The target is immunity protein 70 of a polymorphic toxin system from Aureimonas: MIDGRMSLDGTSVEDRIEGSVYRARDEFETLDAIVTNGIRSWQFQGDDLIEFVRRCIYAMVDAGAKPFDGDIGGVAPNFYPTDRWGTTREDIADSLIAEWQRQGGGELPFWSYAFAFVEDYYPDGWPEPRR

The starting binder is a nanobody (VHH): EVQLVESGGGLVQPGGSLRLSCAASDYTFRHLNLGWYRQAPGKGREFVAAIGVVGNTDYADSVKGRFTISRDNSKNTVYLQMNSLRAEDTAVYYCAAWWVSSEEPQYWGQGTQVTVSS

Folding the sequences together gives this model.
């Protein structure tokens, strides 16, 4: 249970979890940023770190954010929503956490598992007409 | 409506450096792909550099290794650092932006003049 935990800089865990939604709305949020914050700012490990990551994913998905993929080798289209992790907050969190744990459950490479709001990047809707 | 304003152009000697900036009036800027194009006298507008929403970059062959594009979404600004400038870099430089769904620029700035001469 992580409720009420304070970071080294005095930020509550609840504020950081809500902050994931604002970061996703502002541009995008990533799992690597969430994991790094949990480890470095709250010193979470083990089940506490997993709980923190899950609650960030839940907050973002509950607010309407989706997982995004991207092709880092090109400029367009290079950032698009995906259902490959599932469509419910539970499926998305279970899938992403399982993959993260298979990688060792520590800090992740840059640009790992982005979350964003579709309408912020696709004002005419998704899926976009590619041709 | 996205409005783009370039700055940082000027007169510079060959081998010199300039840094161009392009500021946007609208927070949607951070959700757009960004780029720089240029147009020399008597020529068509040509691609110079682009940076995607996740920071991925692309450059024209003529500027690779000399120019660097970057973005700072907290300031709604894209930059073009131009080093080792040559006379053939003389042009009006345009900031451009486009949604990730587009294959080409949709929004343009008014341009800033870069002149490379002795």
């Amino acid at each position: 249970m992580i409720d009420g935990r304070m970071s080294l800089d005095g930020t509550s865990v609840e504020d950081r979890i809500e902050g994931s939604v604002y970061r996703a709305r502002d541009e995008f949020e990533t799992l690597d940023a969430i994991v790094t914050n949990g480890i470095r700012s709250w010193q979470f490990q083990g089940d506490d770190l997993i709980e923190f990551v899950r609650r960030c994913i839940y907050a973002m998905v509950d607010a309407g954010a989706k997982p995004f993929d991207g092709d880092i080798g090109g400029v367009a289209p290079n950032f698009y929503p995906t259902d490959r992790w599932g469509t419910t907050r539970e499926d998305i969190a279970d899938s992403l956490i399982a993959e993260w744990q298979r990688q060792g459950g520590g800090e992740l490479p840059f640009w790992s598992y982005a979350f964003a709001f579709v309408e912020d990047y696709y004002p005419d809707g998704w899926p976009e007409p590619r041709r | 409506e996205v409005q783009l304003v370039e700055s940082g152009g000027g007169l510079v000697q060959p081998g010199g450096s300039l840094r161009l900036s392009c500021a946007a009036s609208d927070y949607t800027f951070r959700h757009l792909n960004l780029g720089w194009y240029r147009q020399a006298p008597g020529k068509g507008r040509e691609f110079v550099a682009a940076i995607g929403v996740v920071g991925n970059t692309d450059y024209a062959d003529s500027v690779k290794g000399r120019f660097t594009i970057s973005r700072d979404n907290s300031k709604n600004t894209v930059y073009l650092q131009m080093n080792s400038l040559r006379a053939e870099d003389t042009a009006v430089y345009y900031c451009a932006a486009w949604w990730v769904s587009s294959e080409e620029p949709q929004y343009w700035g008014q341009g800033t003049q870069v002149t490379v001469s002795s």

The site on the target has an acidic edge at D26 and E27, a hydrophobic patch around F28, I72, F79 and W111, and a stretch from D120 to P129 that includes Y121, Y122 and P123. Numbering is sequential along each chain and follows no antibody scheme. At the start, the binder's CDR1 residues R30 and H31 and framework residue N73 meet the acidic edge. V53 and V54 of CDR2 lie on the hydrophobic patch, while W99, V100 and S101 of CDR3 follow the tyrosine-containing stretch.

All structures and binding effects described here are computed predictions, and none comes from a laboratory measurement. Each mutant is made from the best design so far, called the baseline, and compared with it.

Changing S to R at position 101, in CDR3, gives a predicted gain. The serine rests against the target's Y122 and E128. The arginine keeps the contact with Y122 and forms a hydrogen bond to the backbone of G125. Its length probably lets it lie along the tyrosine and still reach a backbone oxygen that is too distant for serine. R101 becomes part of the baseline.

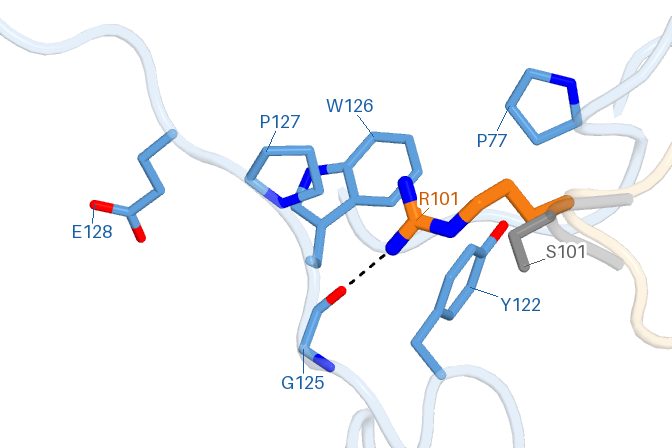
S to R at position 101, with the old side chain in gray, the new one in orange and target residues, including Y122, G125 and E128, in blue. Dashes in these pictures mark polar contacts in a single prediction; the text goes by what most predictions agree on, which may be fewer bonds.

The mutant with H to R at position 31, in CDR1, is predicted to bind worse. The histidine links separate parts of the target, hydrogen bonding to the backbone of D26 while leaning on D120 and Y121. With arginine there is no reliable pose to inspect. A positive charge might seem suited to these acidic neighbours, but the compact ring and its hydrogen bond may matter more. H31 stays.

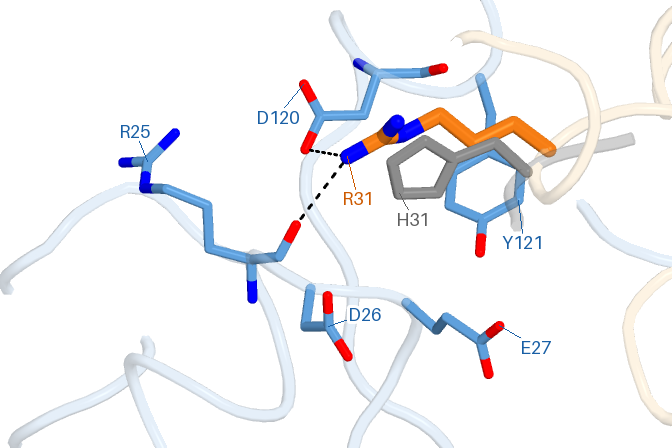
H to R at position 31, beside the target's D26, E27, D120 and Y121.

A large predicted loss follows from V to W at position 100, in CDR3. The valine sits against the target's Y121 and Y122, and the tryptophan mutant cannot be placed with confidence. A plausible reading is that the space beside the tyrosines fits a small branched side chain and has no room for an indole ring. The mutation is dropped.

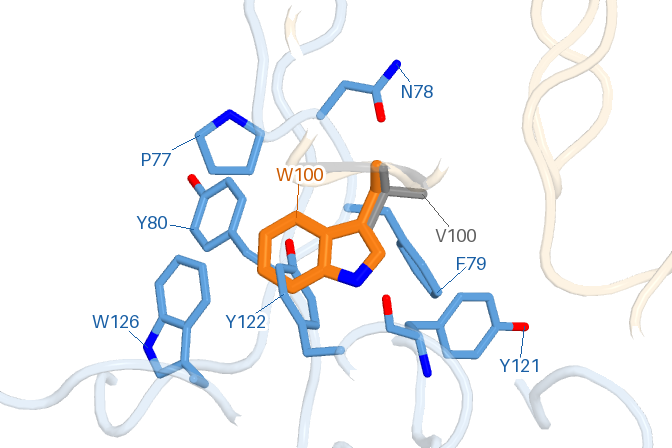
V to W at position 100, laid onto the earlier design's pose, with the target's F79, Y121, Y122 and W126.

With E to L at position 103, also in CDR3, the nanobody is predicted to bind far worse. The glutamate only grazes the target's A76, and the mutant's binding geometry is uncertain, so the contacts do not explain the result. An effect on the shape of the loop is possible. The baseline keeps E103.

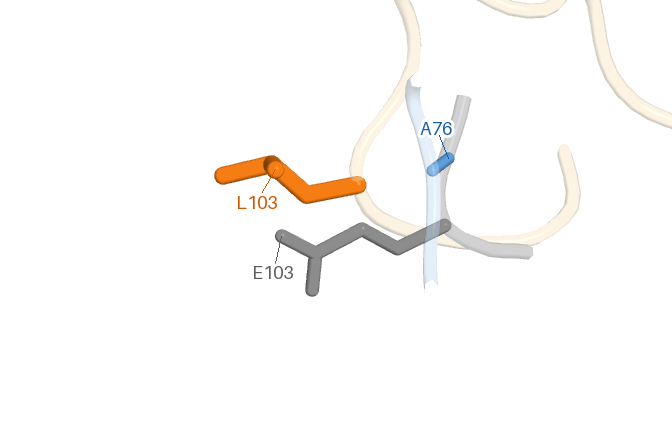
E to L at position 103, near the target's A76.

Mutating W to L at position 99, in CDR3, brings a large predicted loss. The tryptophan lies against the target's Y121 and P123, whereas no dependable arrangement emerges for leucine. Aromatic faces generally pair well with tyrosine and proline rings, and leucine, though hydrophobic, probably cannot cover the same surface. W99 is retained.

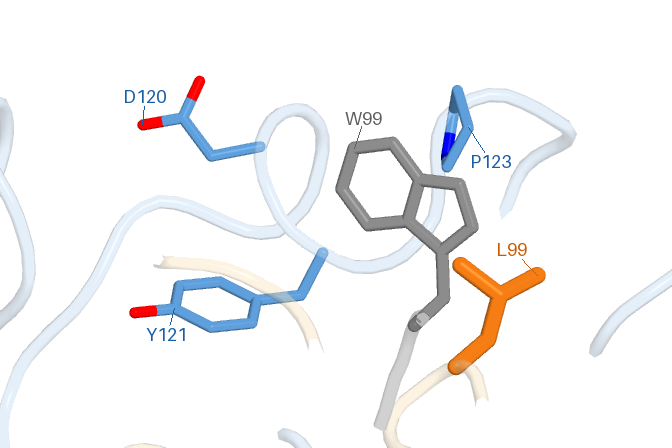
W to L at position 99, with the target's D120, Y121 and P123.

V to I at position 100 is predicted to bind worse. Isoleucine is just one carbon larger than the valine that touches the target's Y121 and Y122, yet the modelled complex becomes uncertain. Together with the larger predicted loss for tryptophan, this suggests a snug space in which the penalty grows with size. The valine remains.

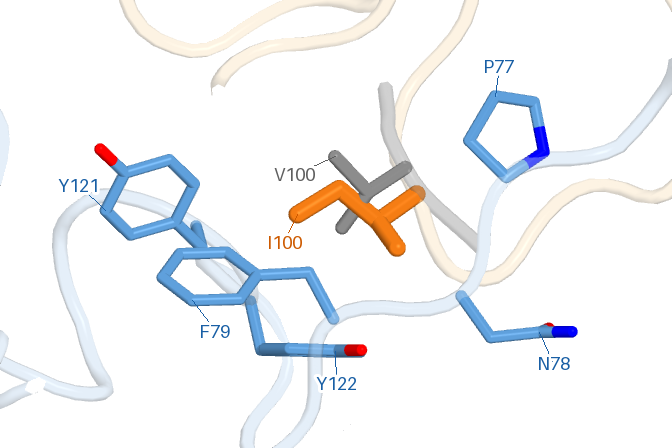
V to I at position 100, among the target's N78, F79, Y121 and Y122.

For V to G at position 53, in CDR2, the predicted loss is large. The valine contacts the target's F79 and Y121, where the hydrophobic patch meets the tyrosines. The glycine mutant has no trustworthy pose. Removing the side chain probably leaves a gap between those rings and may also loosen the loop. The baseline is unchanged.

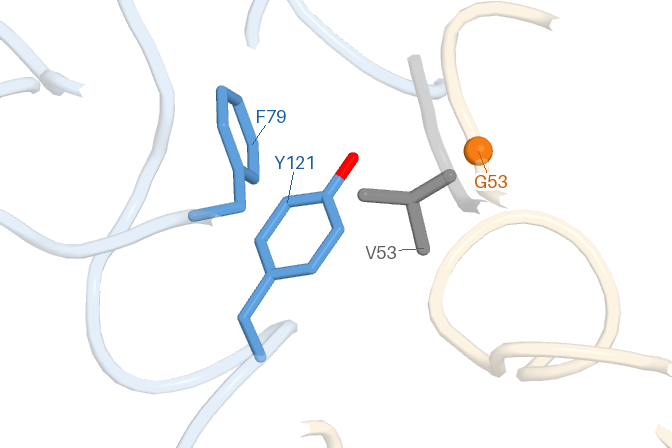
V to G at position 53, laid onto the earlier design's pose, with the target's F79 and Y121.

V to I at position 54, in CDR2, is predicted to bind better. In the baseline, the valine touches the target's F28, F79 and W111. Isoleucine keeps these contacts and also reaches I72, so the added carbon appears to fill spare room in the hydrophobic patch. Elsewhere, the binder's R101 gains a salt bridge with the target's D124 and a contact with P129, which may contribute. I54 joins R101 in the baseline.

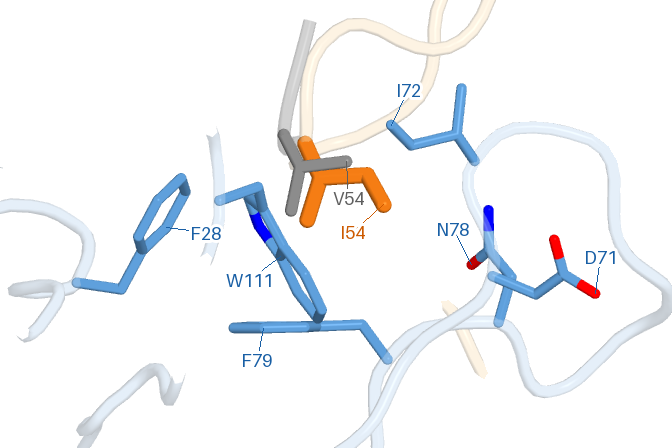
V to I at position 54, with the target's F28, I72, F79 and W111.

On this baseline, H to R at position 31 gives a large predicted loss. The histidine still bonds to the backbone of the target's D26 and rests on D120 and Y121, and the arginine mutant again lacks a well-defined pose. The change in CDR2 does not seem to have made this position any more accepting of a long, flexible side chain. H31 is kept.

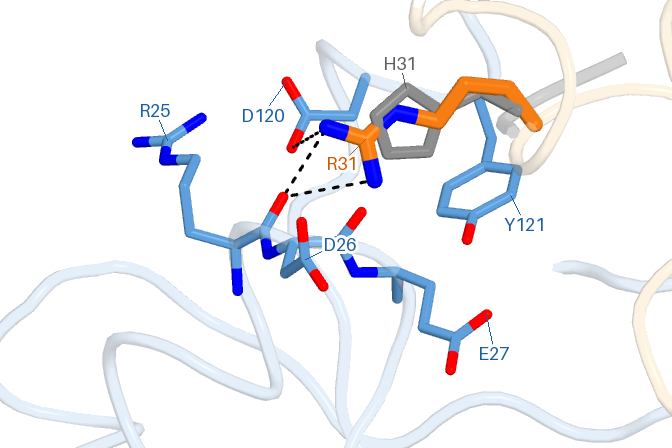
H to R at position 31, shown with the target's R25, D26, D120 and Y121.

The mutant carrying N to S at position 56, in CDR2, is predicted to bind worse. Both side chains touch the target's I72, so the local contacts offer little explanation. Farther away, the binder's N73 no longer packs against the target's E27, which could reflect a small shift in how the nanobody sits. N56 stays.

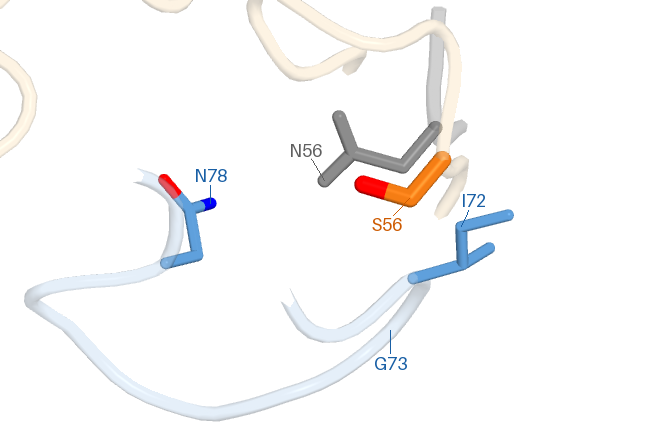
N to S at position 56, next to the target's I72, G73 and N78.

N to L at position 33, in CDR1, produces a large predicted loss. The asparagine has no consistent contact with the target in this baseline, and the leucine mutant cannot be positioned reliably. The contacts leave the cause open, and the mutation is not carried forward.

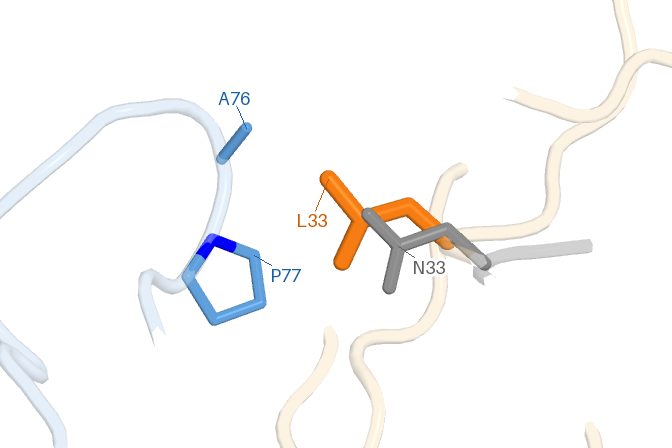
N to L at position 33, near the target's A76 and P77.

With H to F at position 31, the design is predicted to bind far worse. No confident model shows what replaces the histidine's contacts with the target's D26, D120 and Y121. Phenylalanine is also a ring, but it is larger and its side chain cannot hydrogen bond to the D26 backbone. Since arginine also gives predicted losses, the position seems to need compact shape and polarity together. The baseline retains histidine.

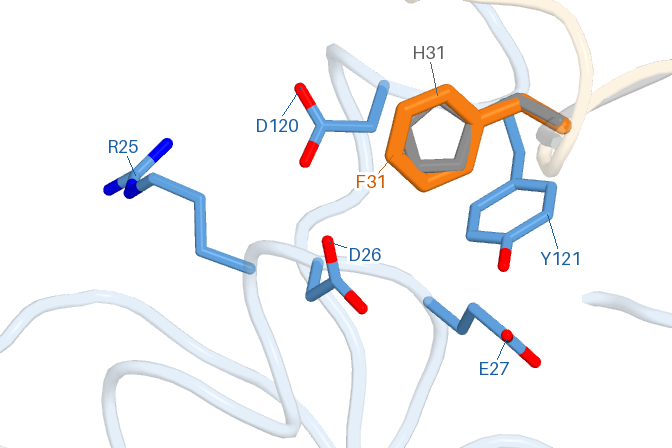
H to F at position 31, laid onto the earlier design's pose, with the target's D26, D120 and Y121.

A predicted gain comes from G to R at position 55, in CDR2. The glycine makes no lasting contact, whereas the arginine forms a salt bridge with the target's E27. The binder's R30 and N73 give up their packing against E27, and its V100 regains contact with the target's Y121. The new charge pair at the acidic edge probably outweighs the packing that is lost. R55 enters the baseline alongside I54 and R101.

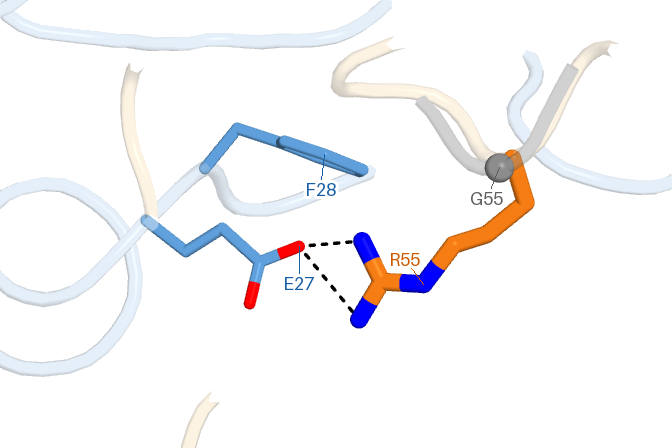
G to R at position 55, with the target's E27 and F28.

Repeated with R55 present, N to L at position 33 is predicted to bind worse. The asparagine now touches the target's V75, and leucine exchanges that contact for I72 and N78. The binder's V53 and W99 also pick up the target's F28 and Y121, respectively, and its V100 forms a backbone-to-backbone hydrogen bond with N78. These additions do not account for the outcome, a reminder that new contacts need not mean better predicted binding. N33 remains.

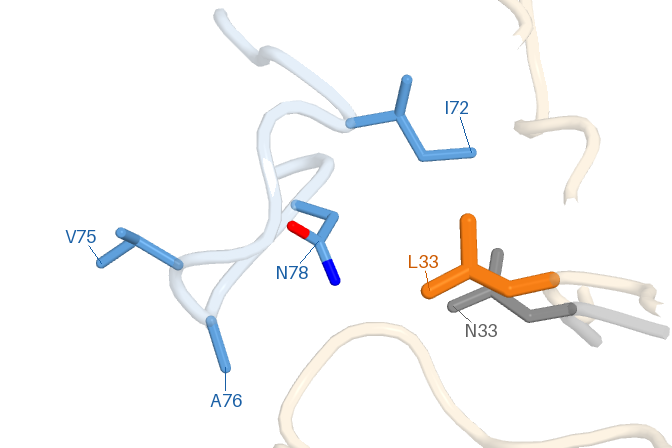
N to L at position 33, among the target's I72, V75, A76 and N78.

Changing R to D at position 101 causes a large predicted loss. In the baseline, the arginine lies against the target's Y122 and E128 and hydrogen bonds to the backbones of G125 and E128. Aspartate keeps only the Y122 contact. The likely reasons are that it is short, cannot donate those hydrogen bonds and brings negative charge to an acidic loop. New contacts from the binder's W99 to the target's Y121, and from V100 to F79, do not compensate. R101 is kept.

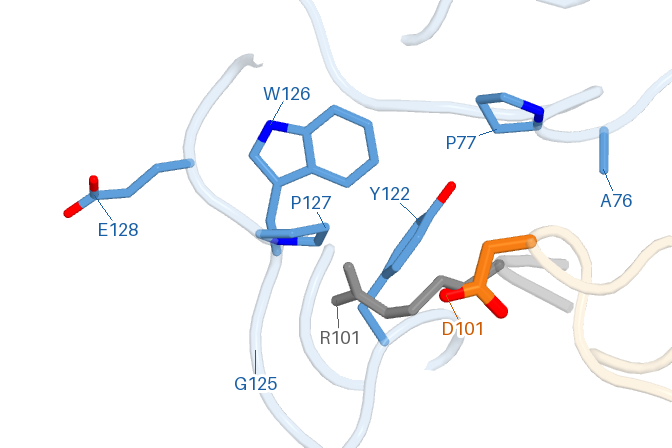
R to D at position 101, with the target's Y122, G125 and E128.

The best design overall carries V to I at position 54, G to R at position 55 and S to R at position 101. It is predicted to bind far better than the starting nanobody, although confidence in its modelled interface is only moderate.

Its sequence is: EVQLVESGGGLVQPGGSLRLSCAASDYTFRHLNLGWYRQAPGKGREFVAAIGVIRNTDYADSVKGRFTISRDNSKNTVYLQMNSLRAEDTAVYYCAAWWVRSEEPQYWGQGTQVTVSS

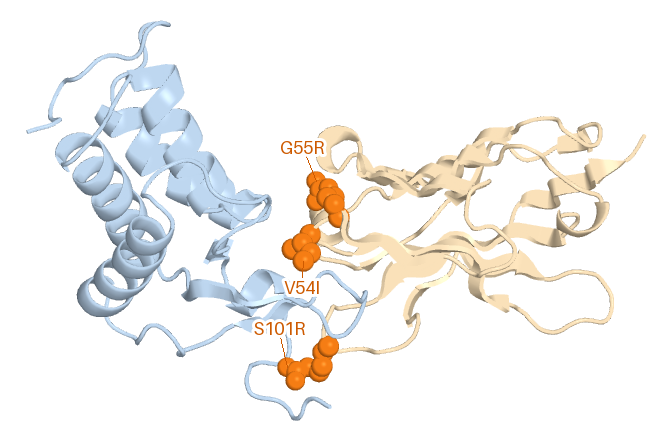
The whole final complex, with the target in pale blue, the binder in pale orange and the side chains that differ from the start as orange spheres.

Against this target, the predictions favor a closely fitted hydrophobic centre flanked by long, positively charged side chains. In the centre, the binder's V53 meets the target's F79 and Y121, I54 meets F28, I72 and F79, W99 covers P123, and V100 fits against Y121 and Y122. Size preferences are local: isoleucine is favored over valine at position 54, and the reverse holds at position 100. On the flanks, arginine at position 55 pairs with the target's E27, and arginine at position 101 reaches the backbone of G125 and E128. Position 31 favors histidine, a small ring able to hydrogen bond. The binder's R30 and N73 also engage the acidic edge, but no mutant tests them.

The predictions argue against adding bulk at position 100, shrinking the side chains at 53 or 99, putting arginine or phenylalanine at 31, and placing an acidic residue at 101. They also favor keeping N33, N56 and E103 over the replacements tried, even though their contacts with the target do not show why.